User: The target is Mini-ribonuclease 3 from Eubacteriales, and the binder is a 64-residue minibinder.
Target sequence: MHNQQTEIEYDLDALIRNRFALEQQDIRTYSPLTLAYVGDAIYELILRSIVVRQGNKQVNKLHRQASRFAKAQAQSEMVETLFPLLLEEEVQIYKRGRNAKSYTTAKNASVNDYRRATGFEALMGYLYLNGNTQRLVELVKTAVESYTPEEHTGMETRNRCEQRQIKEEV
Starting binder sequence: MLSLDELLERLERALRRYFRGDPEAIRPFRRYSRAFRRRIKGMSPEERKEAYRRLMEIAEEARQ

Predicted complex (target, then binder):
């Protein structure tokens, strides 16, 4: 009883639900695209919060820093790293998001990045809406710290496409 | 220099610690995950797919 009130005060989603008198629903029944819709926004908010607090810079520079981690290519690589760390329910949510538009050819490297990014965003949205905010931030921390934004050349881009097709099972 | 088998063994140990609730397991997991990805870059597509299948099997077992 007492701990429930404290967690509501620290959790943005819980505060919104409480102030707007919204019911806590079983969000496992939400469509994966609905989860990704929320996850895109909350992941971006976390990234911008990190970047702003790392330095008081011009907004154009802050935007460039955050976008390196927000593009589908980066999210695809991040989820490859995260996948072994996911709990079974998290794996299922990710797979539902990854497969939400299963009509596209899975062998296209850019299509695979899009699918994996949608799965990643569905997972982020699930954790936020389910009140697993500590878990959400820890996964983002692991993802961001494990990802090195590249100074891209044409050669590296071609190799990346090949590698992603092989890792499709994630 | 660690072989693929040795990297998977290190990843397995880190994952088992992680799923038992040891937050310190994240650091070795990241280290060996990076090394794993570098090791498989030079492999054929079929060899890379098999390496990932082995890692996914390890992760599934560690969750239990």
């Amino acid at each position: 009883m007492h701990n429930q009130q404290t967690e509501i005060e620290y959790d943005l989603d819980a505060l919104i639900r409480n102030r707007f008198a919204l019911e806590q629903q079983d969000i496992r029944t939400y469509s994966p695209l609905t989860l990704a819709y929320v996850g895109d926004a909350i992941y971006e908010l976390i990234l911008r919060s990190i970047v702003v607090r790392q330095g008081n810079k011009q907004v154009n520079k802050l935007h460039r820093q955050a976008s390196r981690f927000a593009k589908a290519q980066a999210q695809s690589e991040m989820v490859e790293t995260l996948f072994p760390l996911l709990l079974e329910e998290e794996v299922q949510i990710y797979k539902r998001g990854r497969n939400a538009k299963s009509y596209t050819t899975a062998k296209n490297a850019s299509v695979n990045d899009y699918r994996r990014a949608t799965g990643f965003e569905a997972l982020m949205g699930y954790l936020y809406l389910n009140g697993n905010t500590q878990r959400l931030v820890e996964l983002v921390k692991t993802a961001v710290e494990s990802y090195t934004p590249e100074e891209h050349t044409g050669m590296e881009t071609r190799n990346r496409c090949e590698q992603r097709q092989i890792k499709e099972e994630v | 220099m660690l072989s693929l088998d040795e990297l998977l063994e290190r990843l397995e140990r880190a994952l088992r610690r992680y799923f038992r609730g040891d937050p310190e397991a994240i650091r070795p997991f990241r280290r060996y995950s990076r090394a794993f990805r570098r090791r498989i870059k030079g492999m054929s597509p079929e060899e890379r797919k098999e390496a990932y299948r082995r890692l996914m099997e390890i992760a599934e077992e560690a969750r239990q």
Structures and outcomes here are computed, not measured: each binding change reflects how a structure prediction model rates that variant's interface. The starting binder is the first template. In its helix 3, Y52 lies against the target's K167, and R63 hydrogen-bonds to the backbone of the target's F83 and L86. Does combining Y52W with R63Q make this a weaker binder?

Expert: Not weaker; it is predicted to be stronger, so both mutations join the template. The pose shifts, and W52 now rests against the target's E80 and V170. Q63 keeps a hydrogen bond to the backbone of L86 and also contacts L87. The likely gain is tryptophan's larger nonpolar surface beside V170, though the two mutations aren't separated.

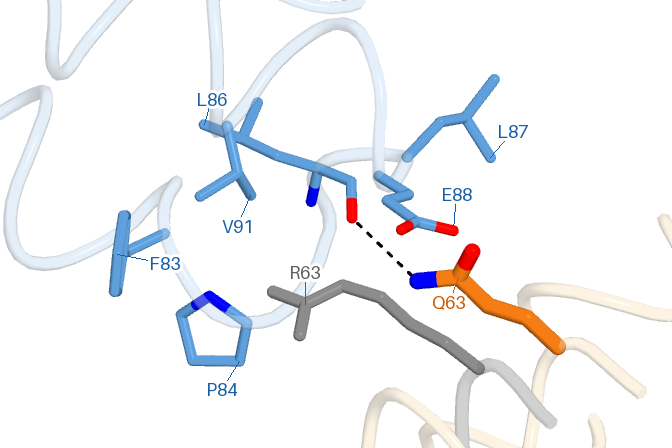
R63Q near the target's F83, P84, L86 and L87, with the old side chain gray, the new one orange and target residues blue. Each close-up shows one of several predicted models, with close polar atoms joined by dashes; the text counts only contacts that most of the models share.

User: Next, K49Y and L55F, both in helix 3. K49 sits against the target's E169 and L55 against its P84. Is this design a worse binder than the template?

Expert: Yes, it is predicted to bind far worse, and the template stays as it is. F55 still covers the target's P84, but Y49 only grazes I166 and K167. The pose moves again, and the binder's R30 ends up near the target's K141. Two positive charges so close probably repel, which may be part of the loss.

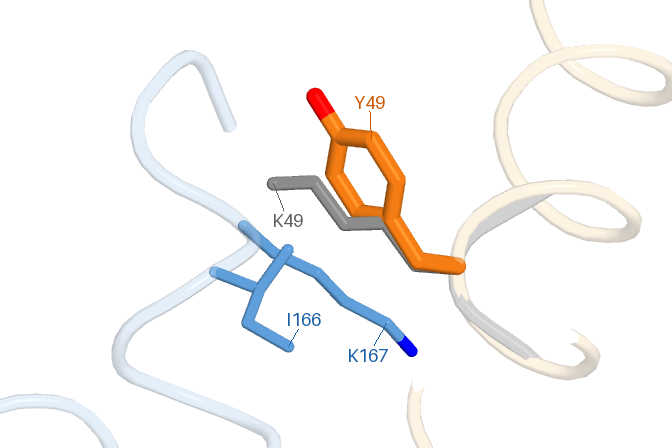
K49Y near the target's I166 and K167, with the old binder laid onto the new pose.

User: What about P23L and S33F in helix 2? Neither P23 nor S33 has a steady contact with the target. Could the pair boost binding?

Expert: Yes, a plain gain is predicted, and both carry forward. L23 just reaches the target's E138, while F33 covers E80 and T81. The binder's R37 gives up its hydrogen bond to T81 and forms salt bridges with E77 and E80. A plausible reason is that a large aromatic side chain now fills a spot where serine made no contact.

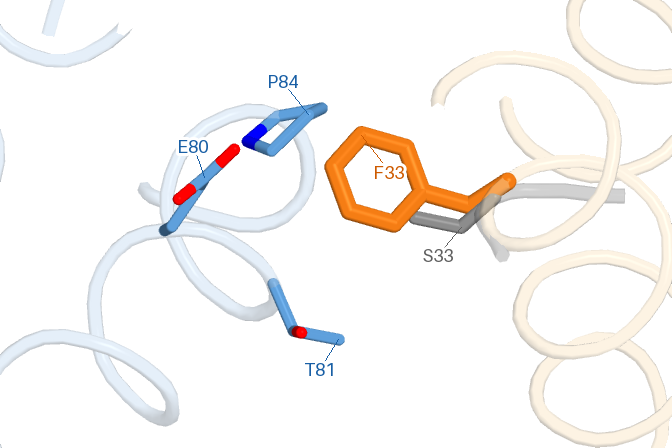
S33F beside the target's E80, T81 and P84.

User: Now helix 1, with L15K and Y18V. L15 rests on the target's P84; Y18 lies against L85 and hydrogen-bonds to R135. Is this design likely to be harmful to binding?

Expert: Yes, very harmful by prediction, so neither mutation is kept. The model doesn't settle on a binding pose, which leaves no new contacts to describe. A charged lysine is probably a poor replacement for leucine against nonpolar P84, but Y18V could be just as much to blame.

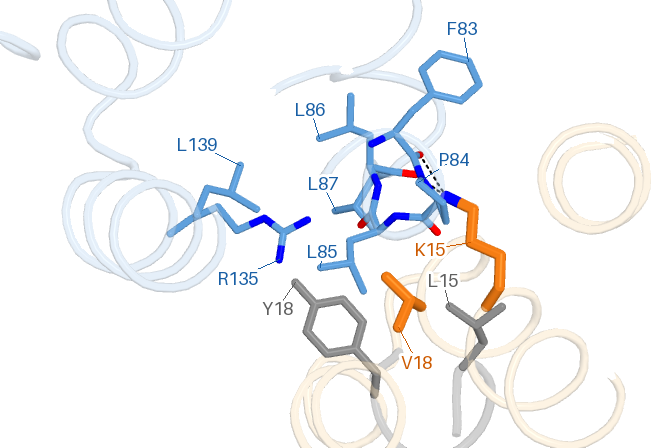
L15K and Y18V near the target's P84, L85 and R135.

User: Take R48E with A59W in helix 3. R48 contacts the target's Q165 and hydrogen-bonds to it, and A59 sits against P84. Does this bring about stronger binding than the template's?

Expert: No, predicted binding weakens greatly, and the template is unchanged. Again the model finds no dependable pose. Tryptophan is far bulkier than alanine and may not fit beside P84, but R48E also reverses a charge, and the design can't tell the two effects apart.

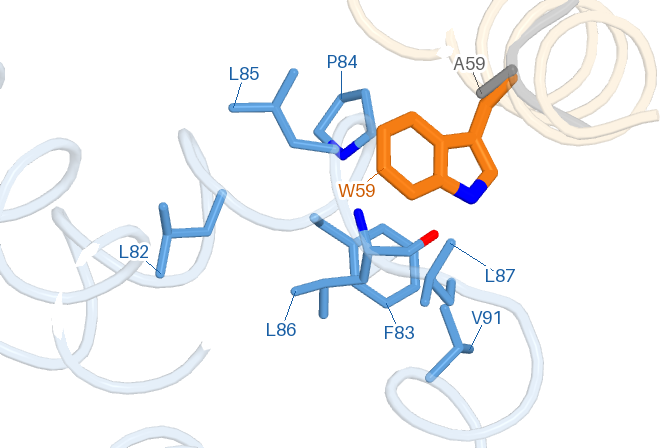
A59W near the target's F83, P84 and L85, with the variant laid onto the earlier design's pose.

User: How would R30Y and F33A, both in helix 2, change the binder's engagement with the target? R30 hydrogen-bonds to the backbone of the target's E145 and lies against E145 and S146. F33 covers E80 and T81.

Expert: They are predicted to weaken it severely, so R30 and F33 stay. Y30 keeps only S146, and A33 has no steady contact. Nearby, the binder's R37 loses its salt bridge with E80 and Q63 loses L87, though I26 gains T142. Alanine is probably too small to replace what phenylalanine covered.

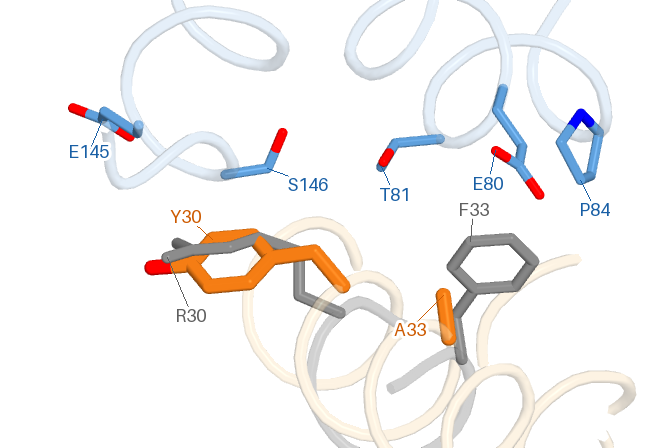
R30Y and F33A near the target's E80, T81, E145 and S146.

User: Here is a triple: F19M in helix 1, with F29L and R30L in helix 2. F19 touches the target's L85 and L87, F29 touches T81, P84 and L85, and R30 has the E145 and S146 contacts you just described. Is the result a weaker binder?

Expert: Yes, much weaker by prediction, and none of the three is adopted. The model can't place this variant reliably. Two aromatic rings are lost from a nonpolar patch at once, which probably matters, but the share of each mutation is unknown.

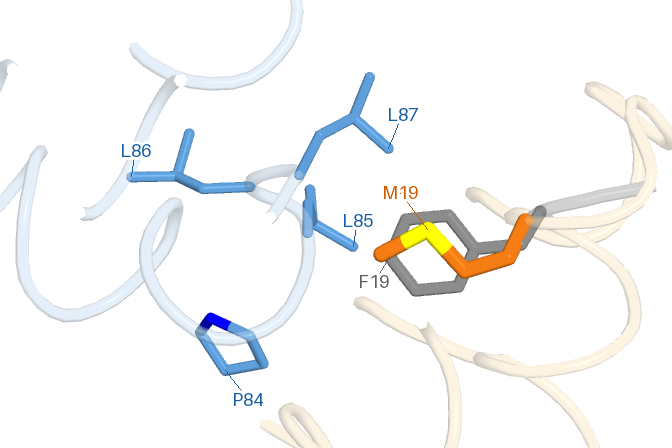
F19M near the target's P84, L85, L86 and L87.

User: Try L23H and F29I, both in helix 2. L23 makes only light contact with the target's E138, and F29 spans T81, P84 and L85. Does this design bind worse than the template?

Expert: Yes, far worse by prediction, so the template stands. I29 keeps only the target's P84, and H23 touches nothing steadily. The pose shifts too: Y18 trades its hydrogen bond to R135 for one to T142, F19 loses L87, and R30 loses its bond to the backbone of E145. I26 gains T81 and T142, evidently without making up the difference. Isoleucine is smaller than phenylalanine and has no ring, which fits the lost coverage.

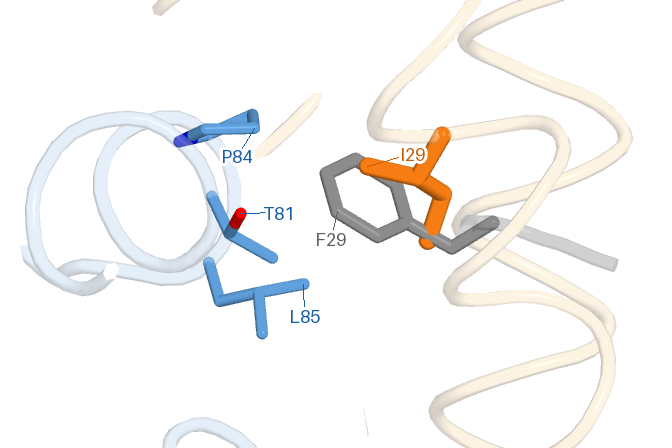
F29I beside the target's T81, P84 and L85.

User: Could F19M with L23T boost binding? F19 in helix 1 contacts the target's L85 and L87, while L23 in helix 2 has that light touch on E138.

Expert: No, it is predicted to reduce binding greatly, and both old residues remain. M19 holds on to L85 but loses L87. T23 still just reaches E138, and I26 gains L85 and T142. Losing the aromatic ring at 19 may hurt, yet these modest contact changes don't fully explain so large a drop.

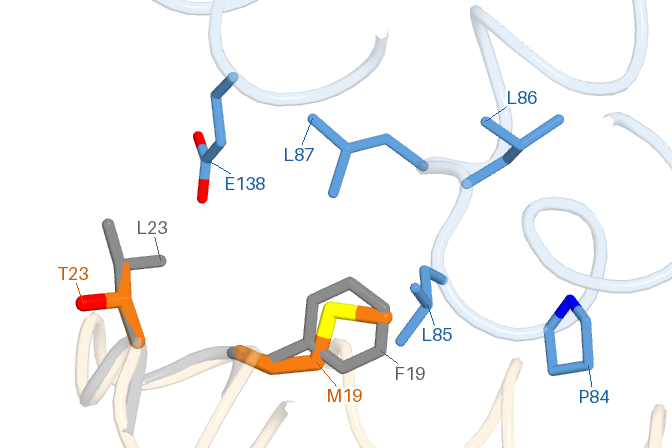
F19M and L23T near the target's L85, L87 and E138.

User: F29A and E60G are next. F29 in helix 2 contacts the target's T81, P84 and L85; E60 in helix 3 sits near E88, a like charge. Is this change likely to be harmful?

Expert: Yes, highly harmful by prediction, so it goes no further. The model gives no trustworthy pose. Alanine removes nearly all of the side chain that covered three target residues, a likely reason for the loss, although glycine can also loosen a helix.

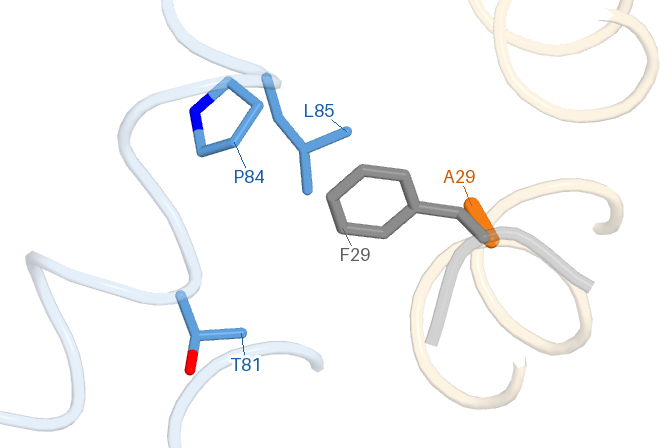
F29A beside the target's T81, P84 and L85.

User: Consider three helix 2 mutations: I26V, R30I and R37K. I26 only brushes the target's T142. R30 touches E145 and S146 and hydrogen-bonds to the backbone of E145. R37 lies against E80 and has salt bridges with E77 and E80. Does this set give stronger binding than the template?

Expert: Yes, stronger binding is predicted, and all three enter the template. V26 now sits firmly against T142, and I30 keeps E145 and S146 without the hydrogen bond. K37 keeps its contact and salt bridge with E80 but not the bridge to E77. The binder's R34 gains a hydrogen bond to the backbone of S146, while W52 loses E169. Lysine keeps the positive charge opposite E80, which probably helps preserve that link; the source of the gain isn't isolated.

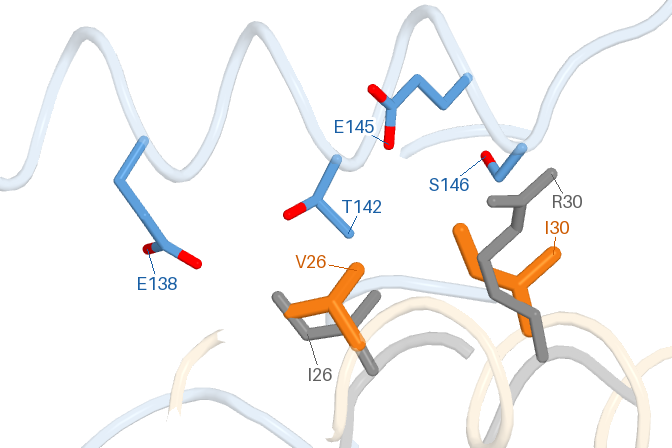
R30I and I26V near the target's E138, T142, E145 and S146.

User: How would V26W in helix 2 and A59P in helix 3 change engagement? V26 rests on the target's T142 and A59 on its P84.

Expert: A severe weakening is predicted, so V26 and A59 are retained. W26 reaches both T142 and E145, and P59 still meets P84. Elsewhere, I30 loses E145, F29 loses T81 and Y18 loses its hydrogen bond to E138, while F19 gains L86 and Q63 gains a bond to the backbone of E88. Tryptophan's bulk may crowd its neighbors, but proline also fits poorly within a helix.

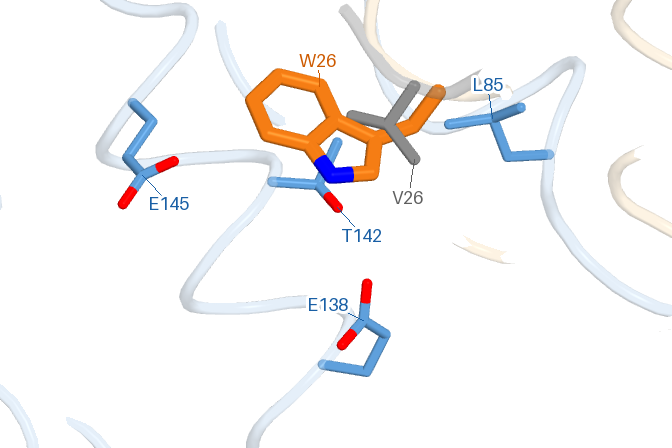
V26W near the target's L85, E138, T142 and E145.

User: Does combining V26E, F33P and A59L weaken the binder? V26 contacts the target's T142, F33 covers E80 and T81, and A59 meets P84.

Expert: Yes, the prediction is a much weaker binder, and the template holds. No reliable pose emerges. F33P removes an aromatic side chain and puts a helix-disrupting proline in helix 2, a likely problem, but the other two mutations may contribute.

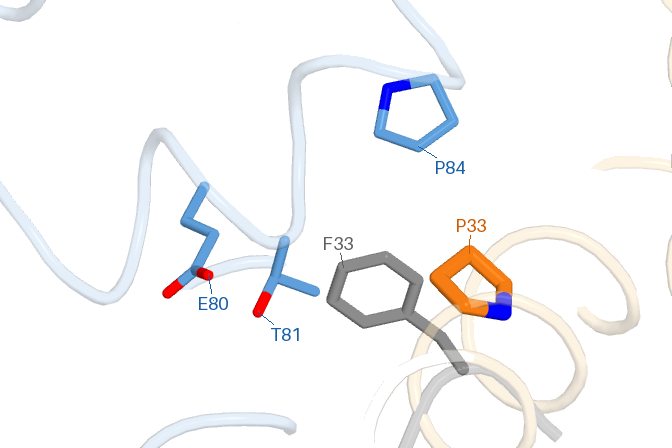
F33P beside the target's E80, T81 and P84.

User: Now Y18W in helix 1 with F29L in helix 2. Y18 touches the target's L85 and E138 and hydrogen-bonds to R135 and E138. F29 covers T81, P84 and L85. Is this a worse binder than the template?

Expert: Yes, far worse by prediction, so Y18 and F29 stay. The model again can't commit to a pose. Leucine has no aromatic ring to spread over the F29 patch, which may account for some of the loss; the effect of the larger tryptophan at 18 can't be separated.

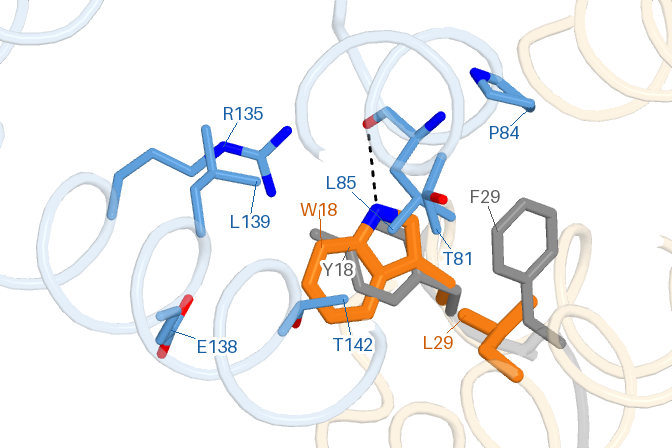
Y18W and F29L near the target's T81, P84, L85, R135 and E138.

User: Could V26A and K37H, both in helix 2, boost binding? V26 sits on the target's T142, and K37 contacts E80 and forms a salt bridge with it.

Expert: No, binding is expected to stay about level, so the template isn't replaced. A26 has only a light touch on T142, but I30 now contacts that residue as well. H37 hydrogen-bonds to E80. Keeping a polar partner for E80 probably helps hold binding steady, even with the binder's R27 now near the like-charged K141.

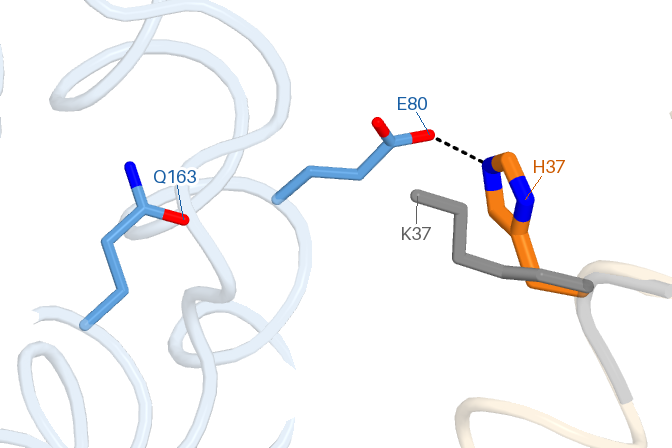
K37H beside the target's E80 and Q163.

User: Is L15F in helix 1, together with F29W in helix 2, likely to be harmful? L15 rests on the target's P84, and F29 spans T81, P84 and L85.

Expert: Yes, plainly harmful by prediction, and neither is taken up. Yet F15 touches both P84 and L85, W29 keeps all three of its target residues, and W52 gains P84. Y18 does lose its hydrogen bond to E138. The contacts don't explain the result well; the added bulk may be awkward here.

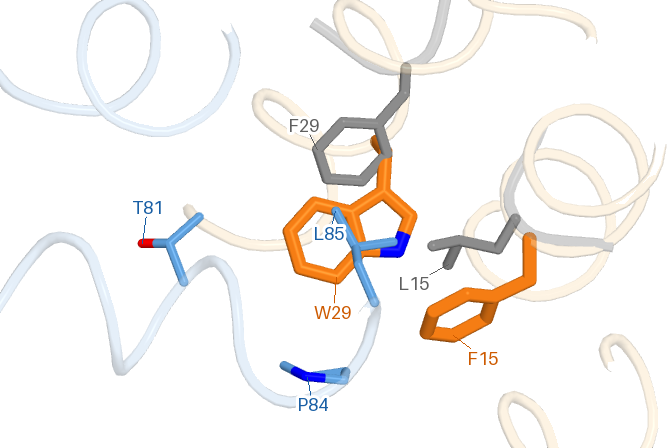
F29W and L15F beside the target's T81, P84 and L85.

User: Take F29Y in helix 2 with E46A and K49A in helix 3. F29 has the same three target contacts, while E46 and K49 have no steady ones. Does this design bind more strongly than the template?

Expert: No; predicted binding roughly matches it, so the template remains. Y29 keeps T81, P84 and L85 and adds a hydrogen bond to the backbone of T81. A46 stays clear of the target, A49 just grazes E169, and Y18 loses its bond to E138. Tyrosine keeps the aromatic ring, which likely explains why the change is tolerated.

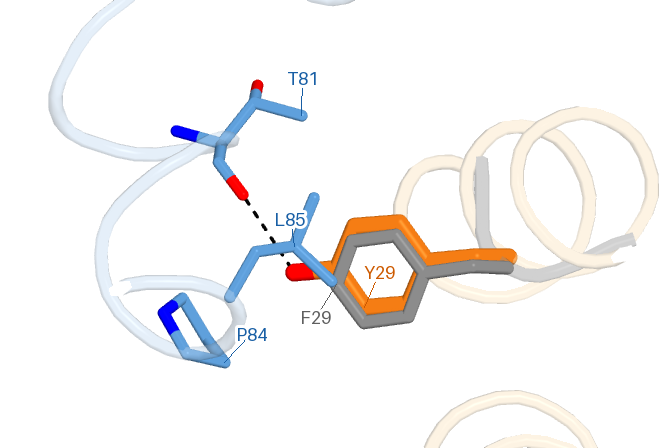
F29Y beside the target's T81, P84 and L85.

User: How would K41A in helix 2 and M56L in helix 3 change engagement? K41 has no steady target contact, and M56 lies against F83 and P84.

Expert: They are predicted to leave it about the same, and the template is kept. A41 still makes no steady contact, and L56 covers the same F83 and P84. Leucine and methionine are both nonpolar and similar in size, which fits the outcome.

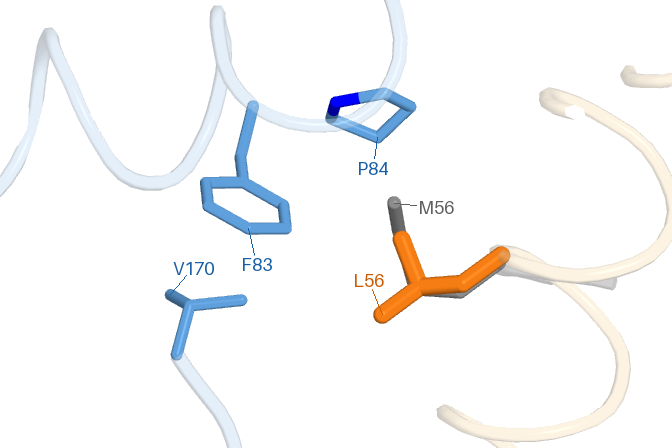
M56L beside the target's F83, P84 and V170.

User: Does F29Y with F33Y and K49A make a weaker binder? F29 covers the target's T81, P84 and L85, F33 covers E80 and T81, and K49 has no steady contact.

Expert: Not weaker, just about equivalent by prediction, so the template is unchanged. Y29 keeps its contacts and hydrogen-bonds to the backbone of T81. Y33 stays against T81 and hydrogen-bonds to E80, while A49 grazes E169. Both positions keep their aromatic rings, probably the feature that matters.

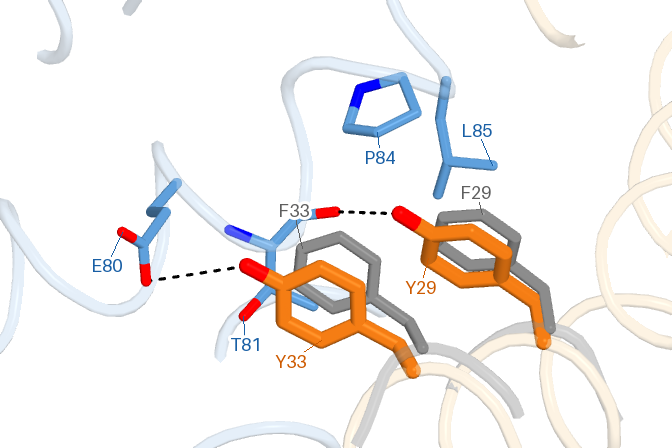
F29Y and F33Y near the target's E80, T81, P84 and L85.

User: Which design is the overall best, then?

Expert: The template formed by Y52W, R63Q, P23L, S33F, I26V, R30I and R37K. It is predicted to bind far better than the starting binder.
Final binder sequence: MLSLDELLERLERALRRYFRGDLEAVRPFIRYFRAFKRRIKGMSPEERKEAWRRLMEIAEEAQQ

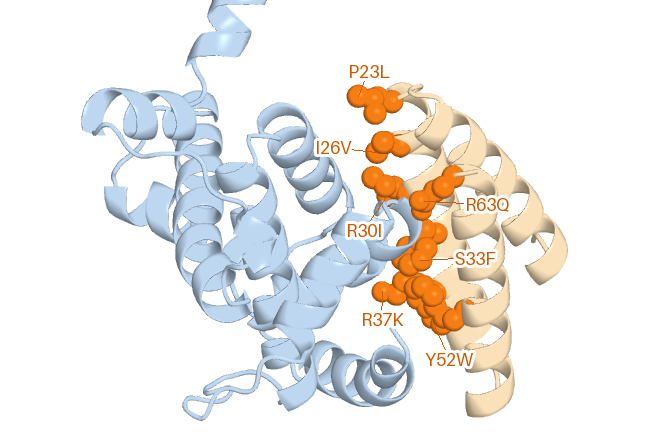
The whole final complex, with the target pale blue, the binder pale orange and side chains that differ from the start shown as orange spheres.

User: What does this target want from a binder?

Expert: The predictions favor a nonpolar, partly aromatic surface over the target's T81, F83, P84, L85 and L87, with polar contacts around it. No mutation was tried alone, so each lesson is tentative.

At 29, the key is an aromatic ring of moderate size: F and Y come out level, while designs with A, I or L fare far worse and the one with W fares worse. Position 33 also favors F or Y, beside E80 and T81. F suits 19, since both designs with M do far worse. L at 15 and 55, and M or L at 56, supply nonpolar contact. Position 59 favors small A; every design with W, P or L there does far worse.

Around that patch, Y18 contacts L85 and E138 and hydrogen-bonds to R135 and E138, and both designs that replace it fail badly in prediction. Position 37 wants a partner for E80, with K favored and H apparently tolerated. V or A suits 26, near T142, and I30 covers E145 and S146. W52 reaches E80 and V170, while Q63 bonds to the backbone of L86.

The things to avoid are charge against P84, shrinking the aromatics at 29 and 33, bulk at 59, and proline within the helices.